Client: The target is a phage tail assembly protein from Chromobacterium.

Target sequence: MQDKDPITLDQPIQRGQTQIAAIRISKPSAGQLRGTKLVDLLQMDVGALITLLPRITLPPLTEQEVQAMDPADLTECGIAVASFLGKKERQPSEADTASPAA

Starting minibinder: SAEESFDMWERRVRAHAPDAREAANNLGFIARFRAMVRKYIADGSPRARERMRRLINHVEVLLDILEEKNS

Modelled complex:
């Protein structure tokens, strides 16, 4: 179970006569990342999030719903996405990557 | 303080961004994050503080990446 805890929305999303008060975000597959750039997702680019979140949210959000999402809730979604992508081993020490004597 | 962190973040972007477009992109989302952190500070709740901490940590990771690529 790689899914994060549900994100409770500060501003529930209205869907007709119901509302979405919490969402789950799953780890994106390579296919789900298609059309997005890693740097844009890490910077929480709104366009990239509008593209990606409908593919990985439960319940699935529409692009229009993401576009209208409260900025603080969207930011939490972006941080959750970035945490899945941040599992790539970041090494703070790169100073001596003069690295290959080539 | 949070305000000092934002000022330092902007200085780091200006010092390390490789061109004007990347500098503008990075400064743009720092301004958005500054607005969000101010909203979290005004809220003051434990939830808002947790969100603020996570956002600050995220920005520091992004700035570390920027500095690594262009140092």

Consultant: All structures and outcomes here come from comparing computed models, not from measurements.

Client: Taking the start as the reference, does the binder stick better with glycine in place of its Tyr40 and leucine in place of its Val61?

Consultant: No, predicted binding is far worse. Tyr40, on binder helix 2, rests against target Ala72, and Val61, on helix 3, against target Arg90. The mutant has no reliable pose. Glycine may cost packing and helix stability, but neither substitution is isolated.

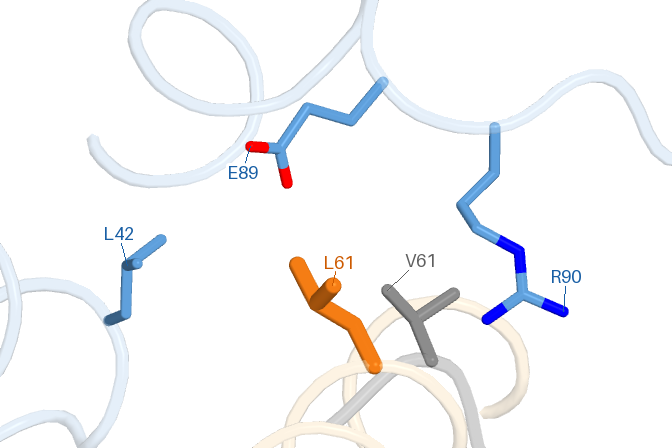
Leucine (orange) in place of binder Val61 (gray), with target Leu42, Glu89 and Arg90 in blue. Only one of the repeated predictions is pictured each time, with dashes for its possible hydrogen bonds; the text follows the consensus of the predictions, so the two can differ.

Client: Should serine in place of Asn26 and phenylalanine in place of Leu55 leave binding intact, or change it?

Consultant: Change it, for the worse, in the prediction. Binder Asn26 only grazes target Gln43, whereas Leu55 nestles against target Thr75 and Ile79. A ring might crowd that helix, though without a dependable pose the cause stays open.

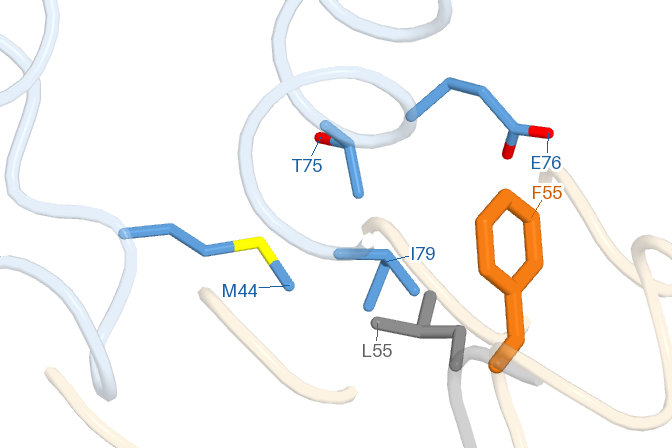
Phenylalanine in place of binder Leu55, near target Thr75 and Ile79.

Client: Does isoleucine in place of Arg54 strengthen or weaken the complex?

Consultant: It is predicted to weaken it greatly. Binder Arg54 forms a salt bridge with target Glu76 and leans on Ile79. The mutant cannot be placed confidently, but isoleucine lacks both the charge and the reach for that bridge.

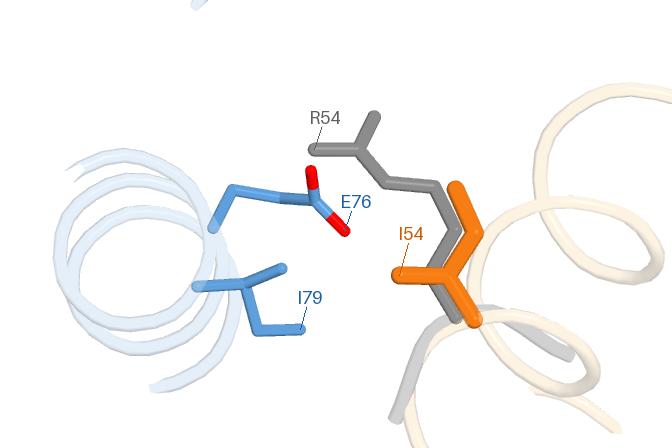
Isoleucine in place of binder Arg54, overlaid on the reference pose beside target Glu76 and Ile79.

Client: Do lysine in place of Arg47 and phenylalanine in place of Leu62 reduce binding?

Consultant: Yes, they reduce modelled binding. Binder Arg47 holds a target loop, pairing with Asp10 and hydrogen bonding to the Thr8 backbone, while Leu62 touches target Leu42. The mutant's pose is uncertain, so either the shorter cation or the bulkier ring could be responsible.

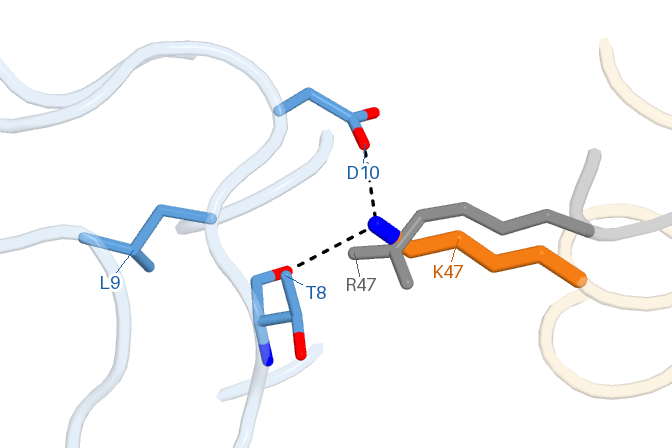
Lysine in place of binder Arg47, beside target Thr8, Leu9 and Asp10.

Client: Is alanine in place of Arg47 an upgrade over the reference?

Consultant: No, it is a large predicted downgrade, with no trustworthy pose. A methyl group cannot make arginine's bonds to target Thr8 and Asp10, which suggests this reference depends on that attachment.

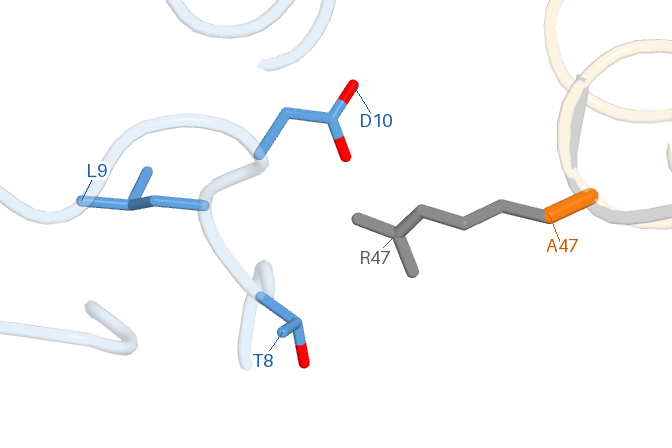
Alanine in place of binder Arg47, overlaid on the reference pose near target Thr8 and Asp10.

Client: Would the mutant with glutamine in place of Phe33 bind less well?

Consultant: No, it is expected to bind far better, and it becomes the reference. Phe33, on binder helix 2, lies against target Met44, whereas glutamine merely brushes Gln43 and Met44. Elsewhere, binder Glu68 gains a salt bridge to target Arg90, and binder Arg32 loses its hydrogen bond to the target's Gln43 backbone. Removing the ring may let the helices settle better, but the contacts do not clearly explain so large a gain.

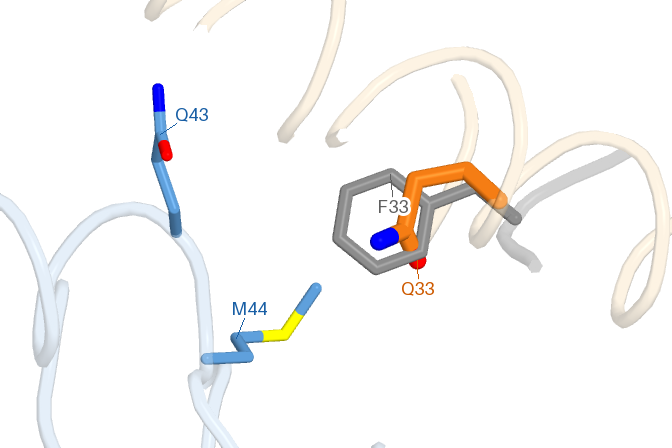
Glutamine in place of binder Phe33, near target Gln43 and Met44.

Client: Do methionines in place of Tyr40 and Lys69 make the binder stick better?

Consultant: No, computed binding is worse. Met40 fails to keep tyrosine's contact with target Ala72, perhaps because a broad ring covers that small residue better. Binder position 69 makes no lasting contact either way, but neighbouring Glu68 loses its bridge to target Arg90, while binder Arg51 gains one to target Glu76. Either substitution could contribute.

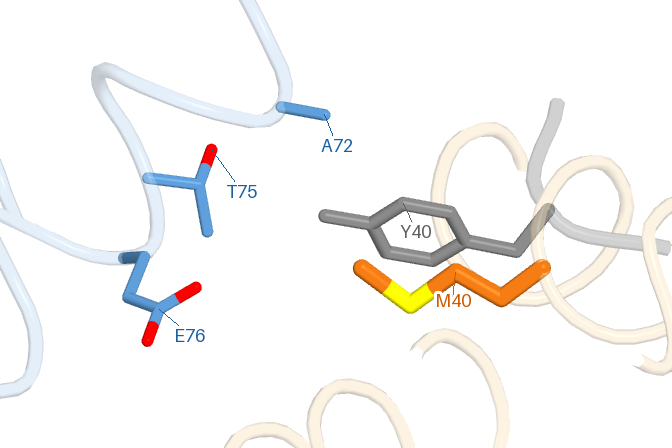
Methionine in place of binder Tyr40, near target Ala72, Thr75 and Glu76.

Client: Should lysine in place of Arg51 leave binding intact, or change it?

Consultant: Change it, and much for the worse, by prediction. Binder Arg51 ties together the target's Thr8 backbone, Asp10 and Asp73. Lysine keeps the Asp10 bridge and packing against target Glu76, but loses the other two links. Charge alone seems insufficient: arginine's forked tip can serve several partners at once.

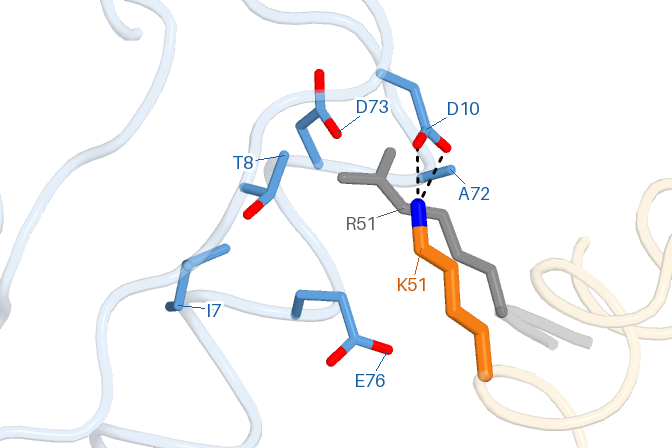
Lysine in place of binder Arg51, among target Thr8, Asp10, Asp73 and Glu76.

Client: Do glutamate in place of Arg47 and lysine in place of Arg54 strengthen or weaken the complex?

Consultant: They sharply weaken the modelled complex, leaving no reliable pose. These arginines pair with target Asp10 and Glu76, respectively. Glutamate probably repels Asp10, and lysine may reach Glu76 less well, but their effects cannot be separated.

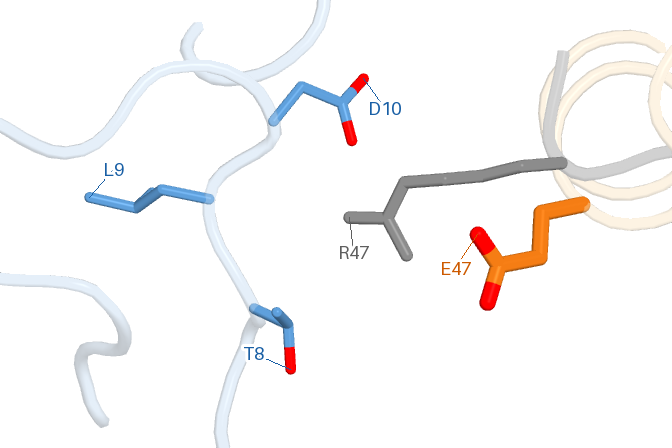
Glutamate in place of binder Arg47, beside target Thr8 and Asp10.

Client: Do glutamate in place of Lys39 and phenylalanine in place of Arg51 reduce binding?

Consultant: Yes, predicted binding falls steeply, and the pose is unresolved. Binder Lys39 has no steady partner on the target. Phenylalanine cannot reproduce Arg51's polar network, a plausible cause given the lysine result, though the charge reversal at 39 may matter too.

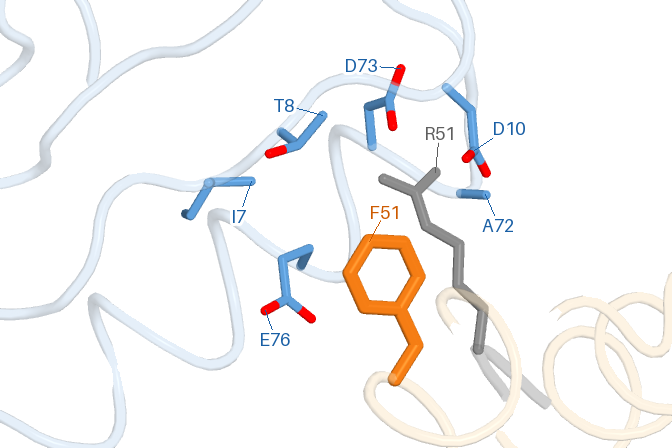
Phenylalanine in place of binder Arg51, near target Asp10, Asp73 and Glu76.

Client: Is tryptophan in place of Val61, with valine in place of Leu62, an upgrade?

Consultant: Yes, a predicted upgrade, and both join Gln33 in the new reference. Val61 has no persistent contact in the Gln33 design, whereas tryptophan spreads over target Leu42, Ala82 and Gly86. Binder Val62 retains the Leu42 contact and Ile65 joins it, though Glu68's bridge to target Arg90 goes. The small alanine and glycine plausibly leave room for a large ring, but credit belongs to the pair of substitutions.

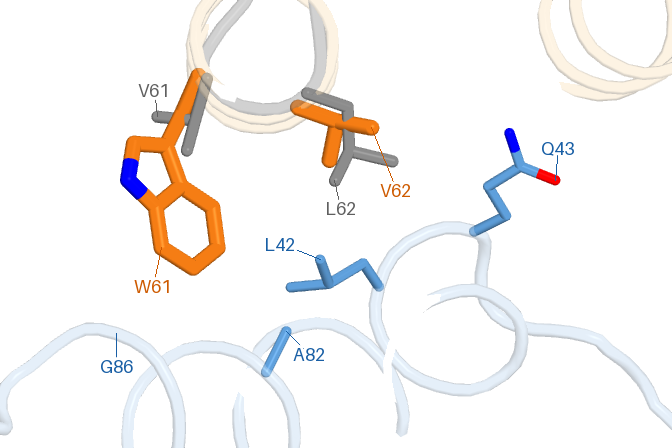
Tryptophan and valine in place of binder Val61 and Leu62, with the old binder overlaid on the new pose, near target Leu42, Ala82 and Gly86.

Client: Would a mutant with glutamine in place of Arg47 and histidine in place of Trp61 bind less well?

Consultant: No, it is expected to bind about as well, and the reference stays. Glutamine lets go of target Thr8 and Asp10, and histidine only skims target Gly86. The contacts do not explain why these losses are tolerated.

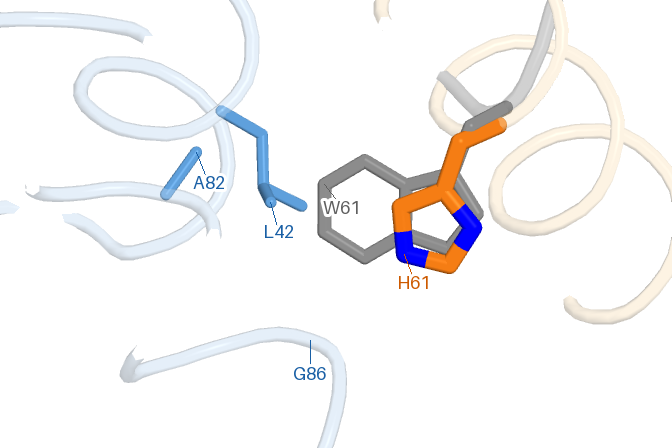
Histidine in place of binder Trp61, near target Leu42, Ala82 and Gly86.

Client: Does lysine in place of Arg47, alone, make the binder stick better?

Consultant: No, predicted binding stays roughly where it is, so arginine remains. Lysine keeps both the bond to the target's Thr8 backbone and the Asp10 bridge, so its single amine apparently suffices here.

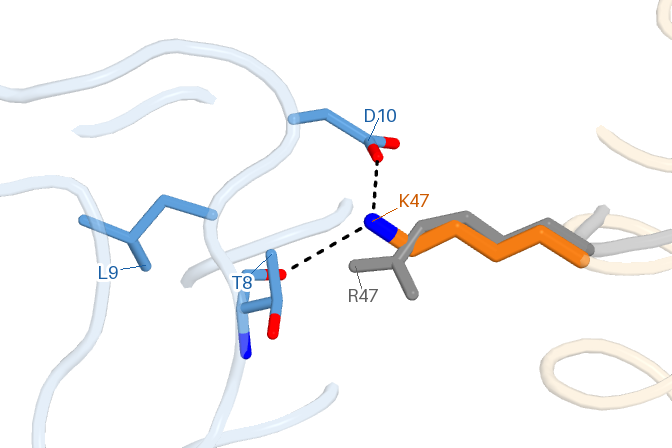
Lysine in place of binder Arg47, near target Thr8 and Asp10.

Client: Should methionine in place of Arg47 and arginine in place of His58 leave binding intact?

Consultant: No, expect a large change for the worse. Methionine scarcely reaches target Asp10. Binder His58 hydrogen bonds to the target's Leu42 backbone and touches Met44 and Ile79; arginine keeps only Ile79 and bonds to Ser83 instead. The pose shifts: binder Val62 leaves target Leu42, while binder Phe29 and Trp61 find new contacts. Since glutamine is tolerated at 47, the long Arg58 is my likelier suspect, though unproven.

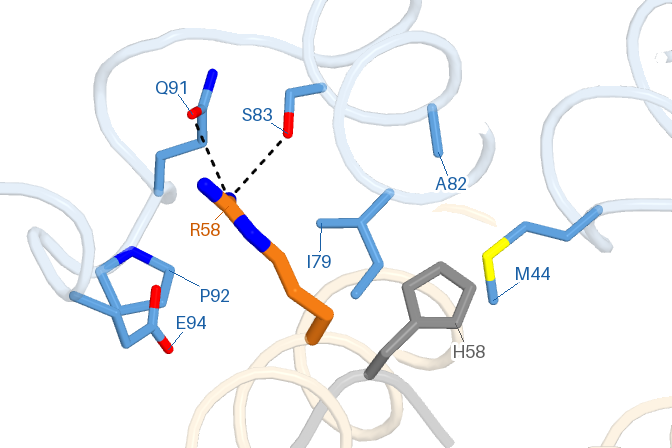
Arginine in place of binder His58, near target Met44, Ile79 and Ser83.

Client: Do serine in place of Phe29 and methionine in place of Arg54 strengthen or weaken the complex?

Consultant: They weaken it in the model. Serine preserves contact with target Gln43 and adds a hydrogen bond to its backbone. Methionine touches target Glu76 but cannot pair with its charge. Binder Arg47 picks up that bridge, and Ile65 loses target Leu42. Losing Arg54 may be the cost, as with isoleucine, but serine could share the blame.

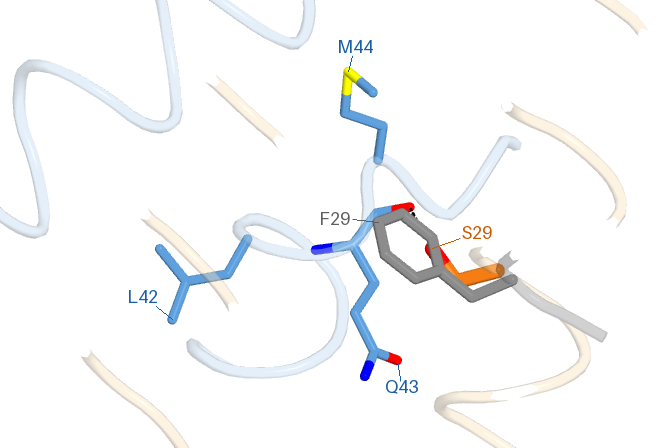
Serine in place of binder Phe29, near target Leu42, Gln43 and Met44.

Client: Do leucine in place of Arg51 and isoleucine in place of Leu55 reduce binding?

Consultant: Yes, computed binding drops greatly. Leu51 retains only packing against target Glu76, and Ile55 keeps target Thr75 but loses Ile79. Binder Arg47 also loses its bond to target Thr8. Both polar anchoring and hydrophobic fit appear to suffer.

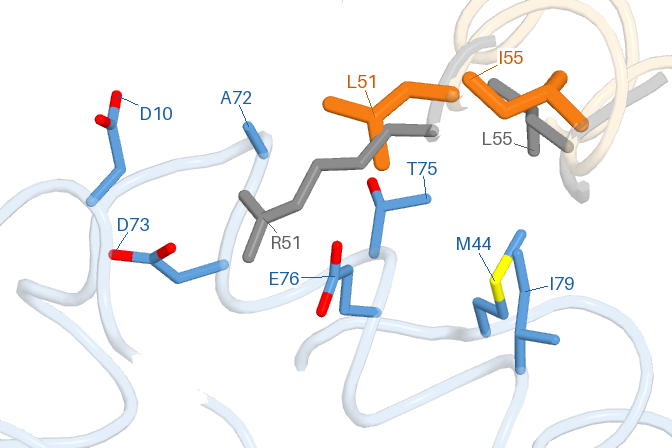
Leucine and isoleucine in place of binder Arg51 and Leu55, near target Asp10, Asp73, Thr75 and Ile79.

Client: Are lysines in place of Gln33 and Arg47 an upgrade?

Consultant: No, a predicted downgrade. Lys33 presses on target Met44, which glutamine only brushes, and Lys47 keeps target Asp10 but loses the Thr8 bond. Lys47 alone is neutral, which implicates Lys33, at least in this combination, perhaps because it brings charge beside a nonpolar side chain.

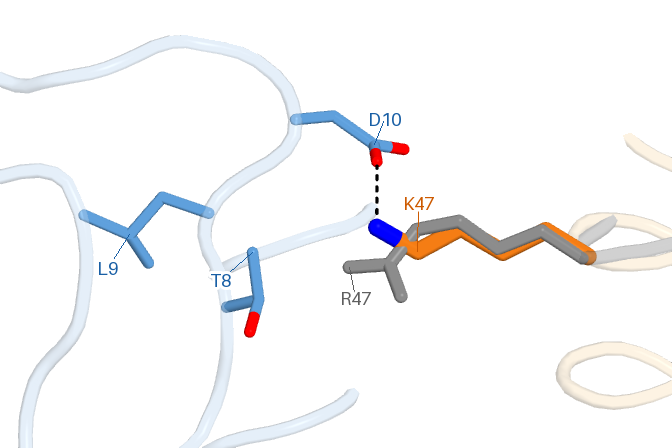
Lysine in place of binder Arg47, alongside target Thr8, Leu9 and Asp10.

Client: Which design ranks highest, and what does this target want?

Consultant: The one carrying Gln33, Trp61 and Val62, predicted to bind far better than the start: SAEESFDMWERRVRAHAPDAREAANNLGFIARQRAMVRKYIADGSPRARERMRRLINHVEWVLDILEEKNS

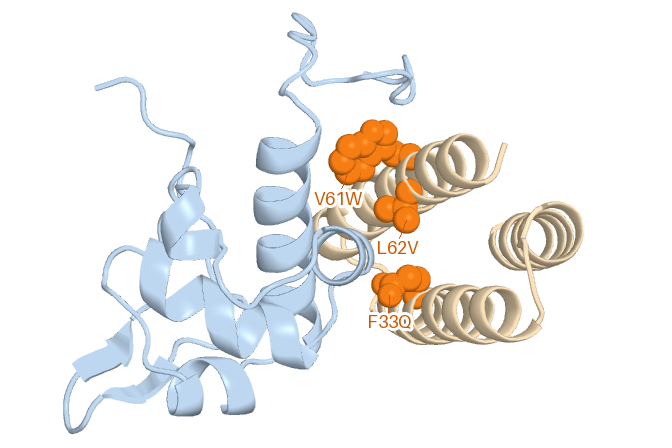
The final complex, with the target pale blue, the binder pale orange and the substituted side chains as orange spheres.

Consultant: The predictions favor a binder helix 3 that is positive at one end and hydrophobic at the other. They want arginine at 51 for target Thr8, Asp10 and Asp73, and at 54 for target Glu76. Position 47 is more forgiving in the final design, accepting lysine, or glutamine alongside His61, although alanine costs the starting design heavily.

Paired substitutions suggest, less firmly, keeping binder Leu55 and His58 against target Ile79, Trp61 and Val62 around target Leu42, and Tyr40 over target Ala72. At binder position 33, neutral, polar glutamine is favored over phenylalanine or lysine. Avoid replacing Arg51, even with lysine, or removing the charge at 54, and be wary of an acid at 47 or larger side chains at 55 and 58.